Student: A lysine on the target sits among the nanobody's acidic and aromatic side chains. The target is peroxisomal membrane protein 11A-like, from a sea star.

Target sequence: MSQHQQTLLRNFIKFTSYTEGRDKLYRVTQYASRFLLWYYTNYGGPKNTVQTVQNLESAVTTSRKLFRMFRSAEFAQKAMDMLALTDDVQRLLTVIGYSGKALWLLVDHLIWFGKTDIYSVDTKKWSQRSAWCWLIALVSLTLNDLRKIQLLARRAADMQRAGTIKSMQGAELQRDIQKAHLQLIIDASDLLIPLSVLGYVSKGWGALGGVVSSVVAIHVVWNKNVHGQ

Starting nanobody: QVQLVESGGGLVQPGGSLRLSCAASGIIYSDYKMGWYRQAPGKQRELVARSNSLGRLVYADSVKGRFTISRDNDKSTVYLQMNSLKPEDTAVYYCNIESFYDDDHDVDDSWGQGTQVTVSS

Folding the sequences together gives this model.
């Protein structure tokens, strides 16, 4: 195995040592499996292949349920932290966005109670309500991503005029701009998922959105946890 | 789209028995509920019996002790054994499946076309 291949293996091991890294890998697998199942529903597929993809999707879904335990508290805390933002536009958009995600994760438990018959829950109704909650949150966070890019672009122009764009602070600014663009792609791609739950786009488009957002999220999490960025 | 095929309905005398079958075809995710509802003339559709993926069974009070739901997960088939049938059990019986896509909160349902059960002398 080449030195380059050994370095990739070490970095992959580090990436997967975090629950967040494993979750994104499973998320890509899950949405890719759903896209294939949608395709096979519309065009047919070999019986054994369809069964294998169904089993894979099911196993990955079960694993991801464990990874998201207690994350409603995390997003509730993020929403409260955003109250301290000085930019009125970003403050409003992030509070709506993270509150909506926290609410979505609480409905996750309610739907679980309904599907297990622990309580009598109208799971179809709550599916629709949570999809709207998620859609509103993603629109809000997508607009926030655009606002963030706008503000960072202004700072980059100011640094270019001052001749400081090639400094260490300029390099950090350019990394922040890249992160904001990647986040925009993630949030915008994820919009397809609640739209498919609501019936405005096909389940294939929803699954494709999930694949794109998850692949980009792998890159973001890799940079964060492997390279400290 | 999941398709449901019901069978086993018919005409029976009071005190008789029938066994309904519902076979699901198409692509089915493993996390689902499957069961039976009924609708008598002039009445609203009501739950009769349901099985979920955890094996929990739910019965309407009016059929407890007389009806038994069972499930063959390998064939994605649910059965309703109806014993000690009464004239008030006369209705169109519908099979239903609810599929859960947990990570998206996506819930889909599908209904069969219905099978007539008539209990009369």
């Amino acid at each position: 195995m080449s030195q380059h291949q050994q370095t990739l293996l070490r970095n992959f091991i580090k990436f997967t040592s975090y629950t967040e890294g494993r979750d994104k890998l499973y998320r890509v697998t899950q949405y890719a499996s759903r896209f294939l199942l949608w395709y096979y529903t519309n065009y047919g597929g070999p019986k054994n292949t369809v069964q294998t993809v169904q089993n894979l999707e099911s196993a990955v879904t079960t694993s991801r349920k464990l990874f998201r335990m207690f994350r409603s508290a995390e997003f509730a805390q993020k929403a409260m932290d955003m109250l301290a933002l000085t930019d009125d536009v970003q403050r409003l958009l992030t509070v709506i966005g993270y509150s909506g995600k926290a609410l979505w994760l609480l409905v996750d438990h309610l739907i679980w109670f309904g599907k297990t018959d622990i309580y009598s829950v109208d799971t179809k109704k709550w599916s629709q309500r949570s999809a709207w909650c998620w859609l509103i949150a993603l629109v809000s966070l997508t607009l926030n991503d655009l606002r963030k890019i706008q503000l960072l672009a202004r700072r980059a122009a100011d640094m270019q005029r001052a001749g400081t764009i090639k400094s260490m602070q300029g390099a950090e600014l350019q990394r922040d701009i890249q992160k904001a663009h990647l986040q925009l792609i993630i949030d915008a791609s994820d919009l397809l998922i609640p739209l498919s739950v609501l019936g405005y786009v096909s389940k294939g488009w929803g699954a494709l959105g999930g694949v794109v957002s998850s692949v980009v999220a792998i890159h973001v999490v890799w940079n964060k946890n492997v390279h400290g960025q | 789209q999941v398709q449901l095929v019901e069978s086993g309905g018919g005409l029976v005398q009071p005190g008789g028995s029938l066994r309904l079958s519902c076979a699901a075809s198409g692509i089915i995710y493993s996390d689902y509920k499957m069961g039976w509802y009924r609708q008598a003339p002039g009445k609203q559709r009501e739950l009769v019996a349901r099985s979920n993926s955890l094996g929990r069974l739910v019965y309407a009070d009016s059929v407890k002790g007389r009806f038994t739901i069972s499930r063959d997960n390998d064939k994605s088939t649910v059965y309703l054994q109806m014993n000690s049938l009464k004239p008030e059990d006369t209705a169109v019986y519908y099979c239903n499946i609810e599929s859960f896509y947990d990570d998206d909160h996506d819930v889909d349902d599908s209904w069969g076309q219905g099978t007539q059960v008539t209990v009369s002398s």

Tutor: That is Lys115, numbering sequentially along each chain, at a mostly helical site. Structures and outcomes here are computed, with every effect judged by how a prediction model rates the interface. Each candidate is compared with the reference, the best design so far.

Student: What does Asp102 to Ala do in CDR3?

Tutor: Predicted binding is weaker. Asp102 lies against the target's Lys65 and Lys115, forming a salt bridge with the latter. Alanine cannot pair with either charge, which may be why the model finds no reliable pose.

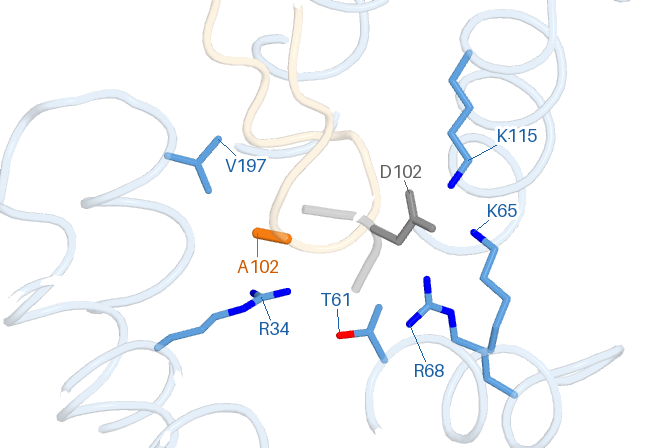
Asp102 to Ala, overlaid on the reference pose near Lys65, Arg68 and Lys115, with the old side chain gray, the new orange and target residues blue. In every panel, a dashed line is a polar contact in that particular model; the discussion ignores those that don't recur across predictions.

Student: And Tyr29 to Trp in CDR1, with Asp103 to Arg in CDR3?

Tutor: That scores far below the reference, with its placement uncertain. Tyr29 rests on the target's Leu37, and Asp103 pairs with its Arg34 and Arg64. Another arginine there would probably be repelled, though the bulkier ring could also contribute.

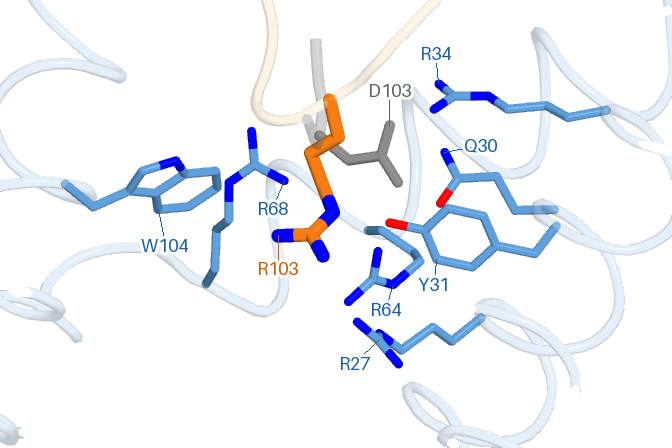
Asp103 to Arg, overlaid on the reference pose near the target's Gln30, Arg34 and Arg64.

Student: Arg56 to Asn in CDR2, with Val107 to Ala in CDR3?

Tutor: The modelled interface deteriorates sharply, leaving no dependable pose. Arg56 has no lasting target contact, whereas Val107 nestles against the target's Thr123, Lys124 and Ser127. Lost packing is the likelier cause, but neither edit appears alone.

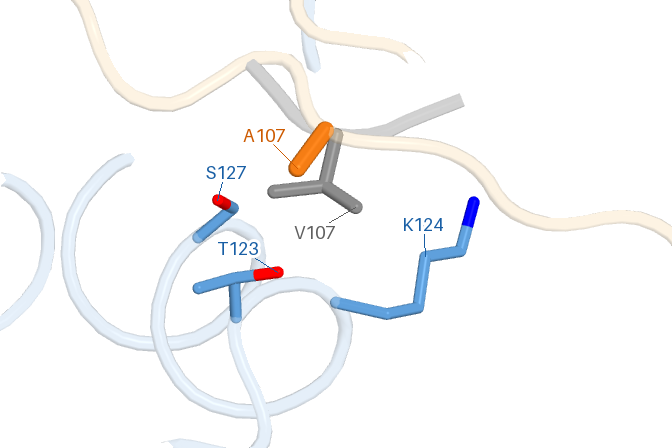
Val107 to Ala beside the target's Thr123, Lys124 and Ser127.

Student: How about Asp31 to Leu in CDR1 and Tyr101 to Ser in CDR3?

Tutor: Predicted binding is much weaker, and the docking is unresolved. Leucine cannot keep Asp31's salt bridge to the target's Lys115, and serine lacks the ring that Tyr101 lays against its Arg34. Either loss could matter.

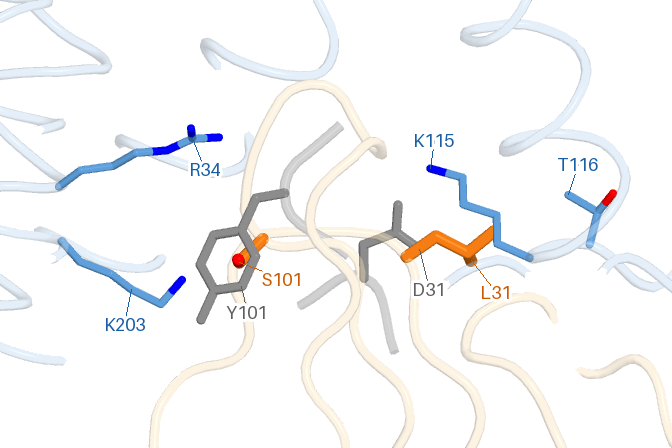
Asp31 to Leu and Tyr101 to Ser, overlaid on the reference pose near the target's Arg34 and Lys115.

Student: Leu54 to Tyr in CDR2, plus His105 to Trp in CDR3?

Tutor: This candidate scores far lower and has no trustworthy pose. Leu54 touches the target's Thr116, while His105 fits closely among its Trp104, Asp108 and Ser130, hydrogen bonding to them. Either larger ring may crowd its surroundings.

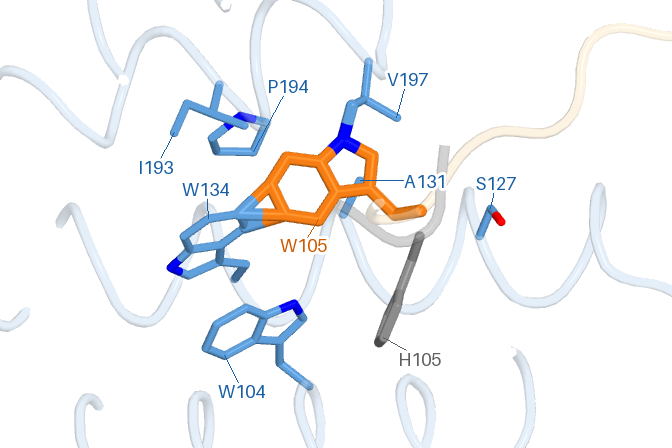
His105 to Trp near the target's Trp104, Ser127 and Trp134.

Student: What about Tyr29 to Asp, with Phe100 to Gly in CDR3?

Tutor: The modelled interface deteriorates badly, and the model cannot place the binder with confidence. Tyr29 covers the target's Leu37, and Phe100 its Ile111, Lys115 and Thr123. Removing both rings presumably sacrifices nonpolar packing, and glycine may loosen the loop.

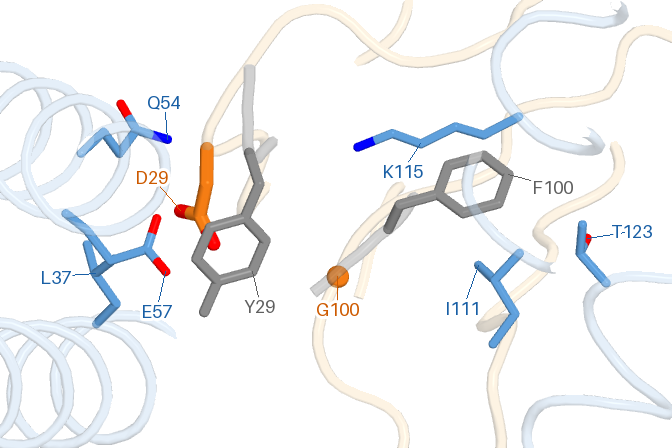
Tyr29 to Asp and Phe100 to Gly, overlaid on the reference pose near the target's Leu37, Ile111 and Lys115.

Student: Asp31 to Glu and Lys33 to Ser, both in CDR1?

Tutor: Predicted binding is far weaker, with no settled pose. Glutamate keeps the charge facing the target's Lys115 but extends it. Serine lacks the reach and charge with which Lys33 engages the target's Gly114 backbone and Asp117. Either change could be responsible.

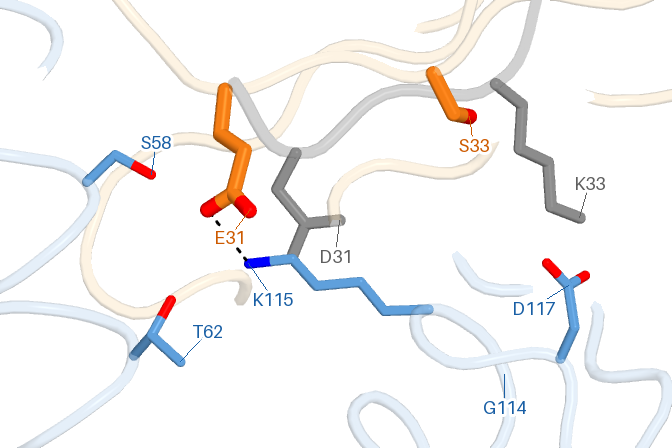
Asp31 to Glu and Lys33 to Ser near the target's Gly114, Lys115 and Asp117.

Student: And Lys33 to Arg alone?

Tutor: The modelled interface improves, so this becomes the reference. Arginine keeps lysine's contacts with the target's Gly114, Lys115 and Asp117 and adds a hydrogen bond to Thr123, plausibly because its broad guanidinium group can serve more partners. The binder's Ser53 also gains a backbone hydrogen bond to Lys115.

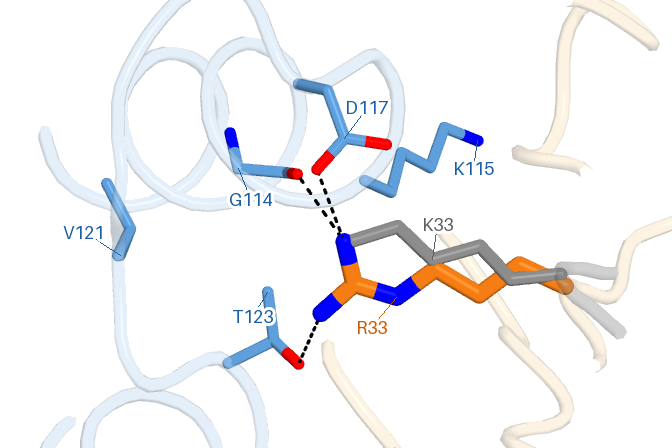
Lys33 to Arg among the target's Gly114, Asp117 and Thr123.

Student: Asp103 to Gln together with His105 to Asn?

Tutor: That scores above the reference, and both edits carry forward. Position 103 gives up its current salt bridges to the target's Arg64 and Arg68, instead hydrogen bonding to Arg64 and lying against Gln30 and Tyr31. Asn105 still bonds to the target's Ser130 and now bonds to the Trp104 backbone, though the bond to its Asp108 goes. Neutral amides seem to suit these polar spots, but their separate contributions are unknown.

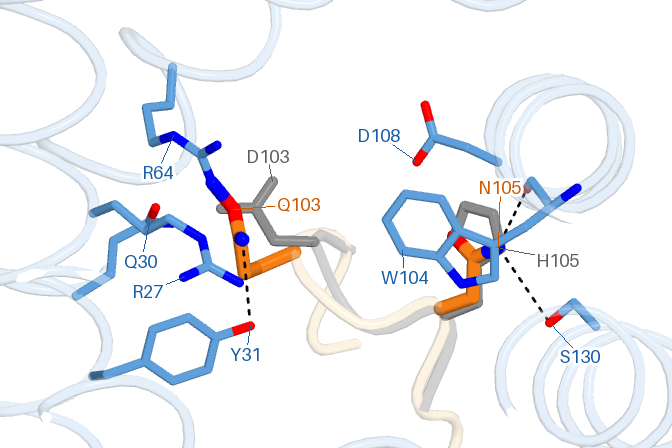
Asp103 to Gln and His105 to Asn near the target's Gln30, Arg64, Trp104 and Ser130.

Student: What happens with the binder's own Asp108 to Leu, in CDR3?

Tutor: Predicted binding is much weaker, and the pose becomes uncertain. This aspartate forms a salt bridge with the target's Lys203, which leucine cannot do, so the charge pair appears important.

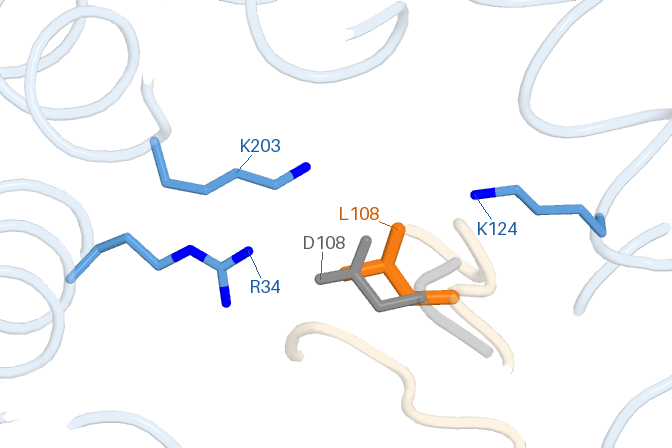
The binder's Asp108 to Leu, overlaid on the reference pose near the target's Lys124 and Lys203.

Student: Asp106 to Glu, in the same loop?

Tutor: It scores far below the reference. Yet glutamate keeps the salt bridges to the target's Arg34 and Lys203 and the contact with Val197. The binder's Asn105 loses its bond to Ser130, while its Asp104 gains a backbone hydrogen bond to the target's Trp104. These small shifts do not explain so large a drop.

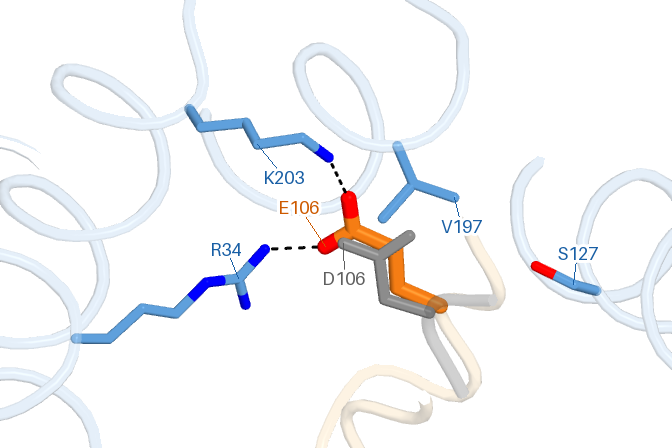
Asp106 to Glu near the target's Arg34, Val197 and Lys203.

Student: Ile28 to Thr and Ser30 to Asn in CDR1, along with Arg56 to Lys and Tyr101 to Trp?

Tutor: Predicted binding is stronger, making this the reference. Thr28 keeps the backbone bond to the target's Gln54, adding a hydrogen bond to Thr41 and contact with Leu37. Position 30 switches its hydrogen bond from the target's Ser58 to Asn55. Trp101 retains tyrosine's packing against the target's Tyr31, Arg34 and Glu57, reaches Gln30, and hydrogen bonds to Glu57. Lys56 makes no lasting contact, and the binder's Asn105 loses its bond to Ser130. The added polar contacts and broader ring may help, but no edit can be credited individually.

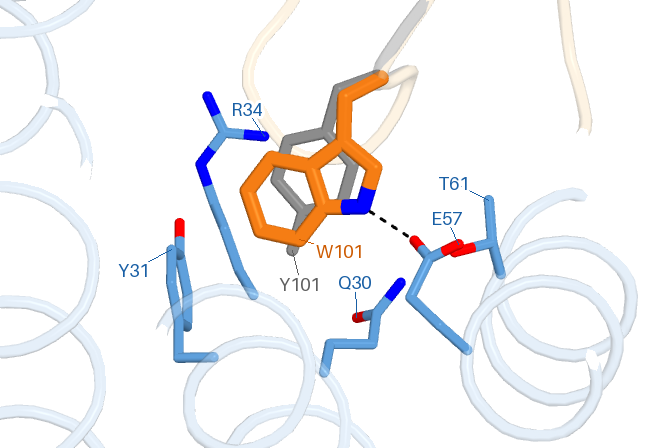
Tyr101 to Trp beside the target's Gln30, Tyr31, Arg34 and Glu57.

Student: Ile27 to Leu in CDR1 and Glu98 to Asp in CDR3, with Asp31 to Gly and Leu54 to Ile?

Tutor: The modelled interface deteriorates severely, with no credible pose. Glycine removes Asp31's salt bridge to the target's Lys115, and a shorter acid at 98 may miss its Thr123. The other edits reshape side chains near the target's Gln54 and Thr116. The causes cannot be separated.

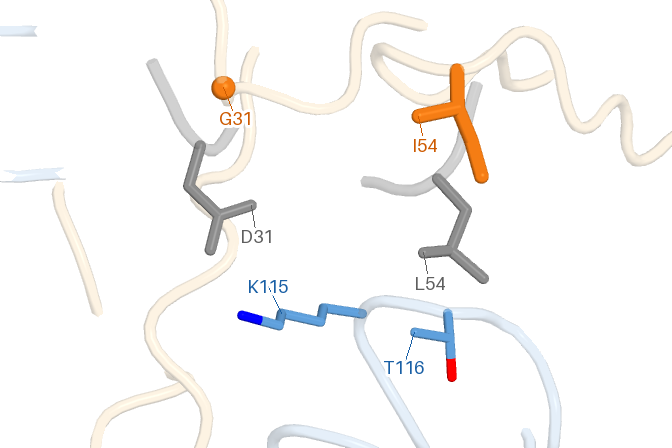
Asp31 to Gly and Leu54 to Ile, overlaid on the reference pose near the target's Lys115 and Thr116.

Student: What does Asp106 to Glu do in this newer reference?

Tutor: Again it scores far lower, this time without a reliable pose. Aspartate still bridges the target's Arg34 and Lys203. Since glutamate has the same charge, the repeat suggests that length matters here.

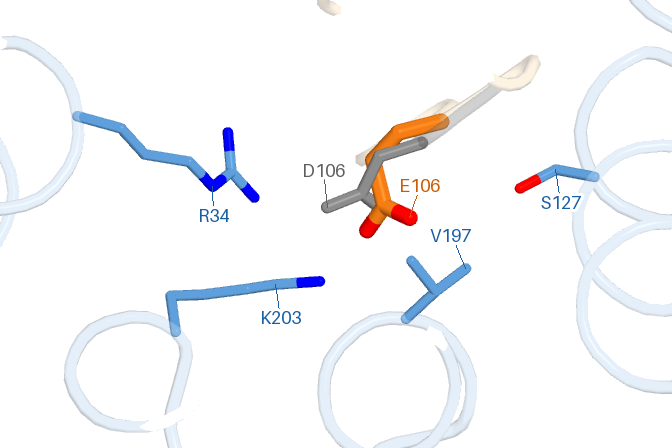
Asp106 to Glu, overlaid on the reference pose near the target's Arg34 and Lys203.

Student: Arg50 to Gly and Leu54 to Tyr in CDR2, with Asn105 to Ser and Asp109 to Ser in CDR3?

Tutor: Predicted binding is far weaker, and the placement is doubtful. Glycine forfeits Arg50's salt bridge to the target's Asp117, tyrosine adds bulk by Thr116, and serine may underfill Asn105's space beside Trp104 and Ile111. Asp109 only grazes the target's Lys124. No single cause stands out.

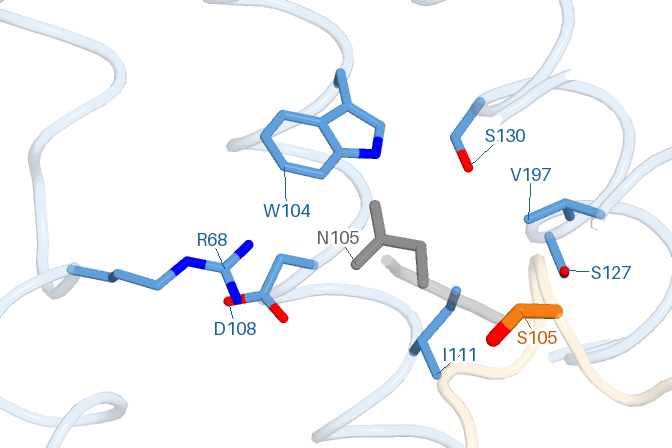
Asn105 to Ser, overlaid on the reference pose near the target's Trp104, Asp108 and Ile111.

Student: Which design comes out best overall?

Tutor: The one carrying Thr28, Asn30, Arg33, Lys56, Trp101, Gln103 and Asn105. It scores far above the start, with a confidently modelled interface.

Final nanobody: QVQLVESGGGLVQPGGSLRLSCAASGITYNDYRMGWYRQAPGKQRELVARSNSLGKLVYADSVKGRFTISRDNDKSTVYLQMNSLKPEDTAVYYCNIESFWDQDNDVDDSWGQGTQVTVSS

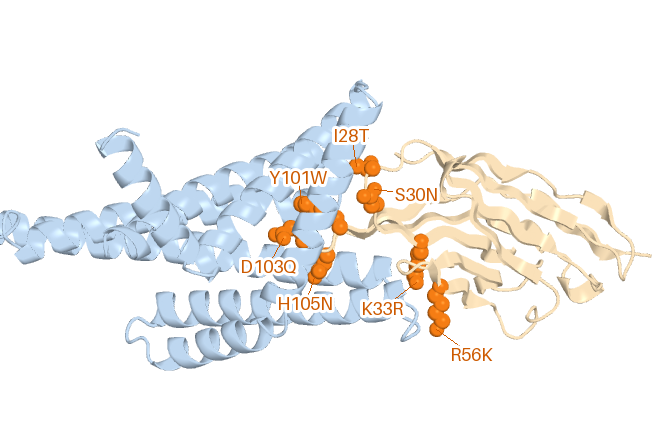
The final complex, with the target pale blue, the binder pale orange and side chains differing from the start as orange spheres.

Student: So what does this target want from a binder?

Tutor: The predictions favor well-placed charges. Single edits support aspartates at binder positions 102, 106 and 108, facing the target's Lys65, Lys115, Arg34 and Lys203, and arginine at 33, facing its Asp117 and Thr123. Combined edits suggest keeping the binder's Asp31 and Arg50 for charge pairing, rings at 29, 100 and 101 and valine at 107 for packing, and modest polar side chains at 28, 30, 103 and 105. The predictions argue against removing those acids or lengthening Asp106 and, less certainly, against a positive charge at 103, extra bulk at 54 or 105, and trimming the packing side chains.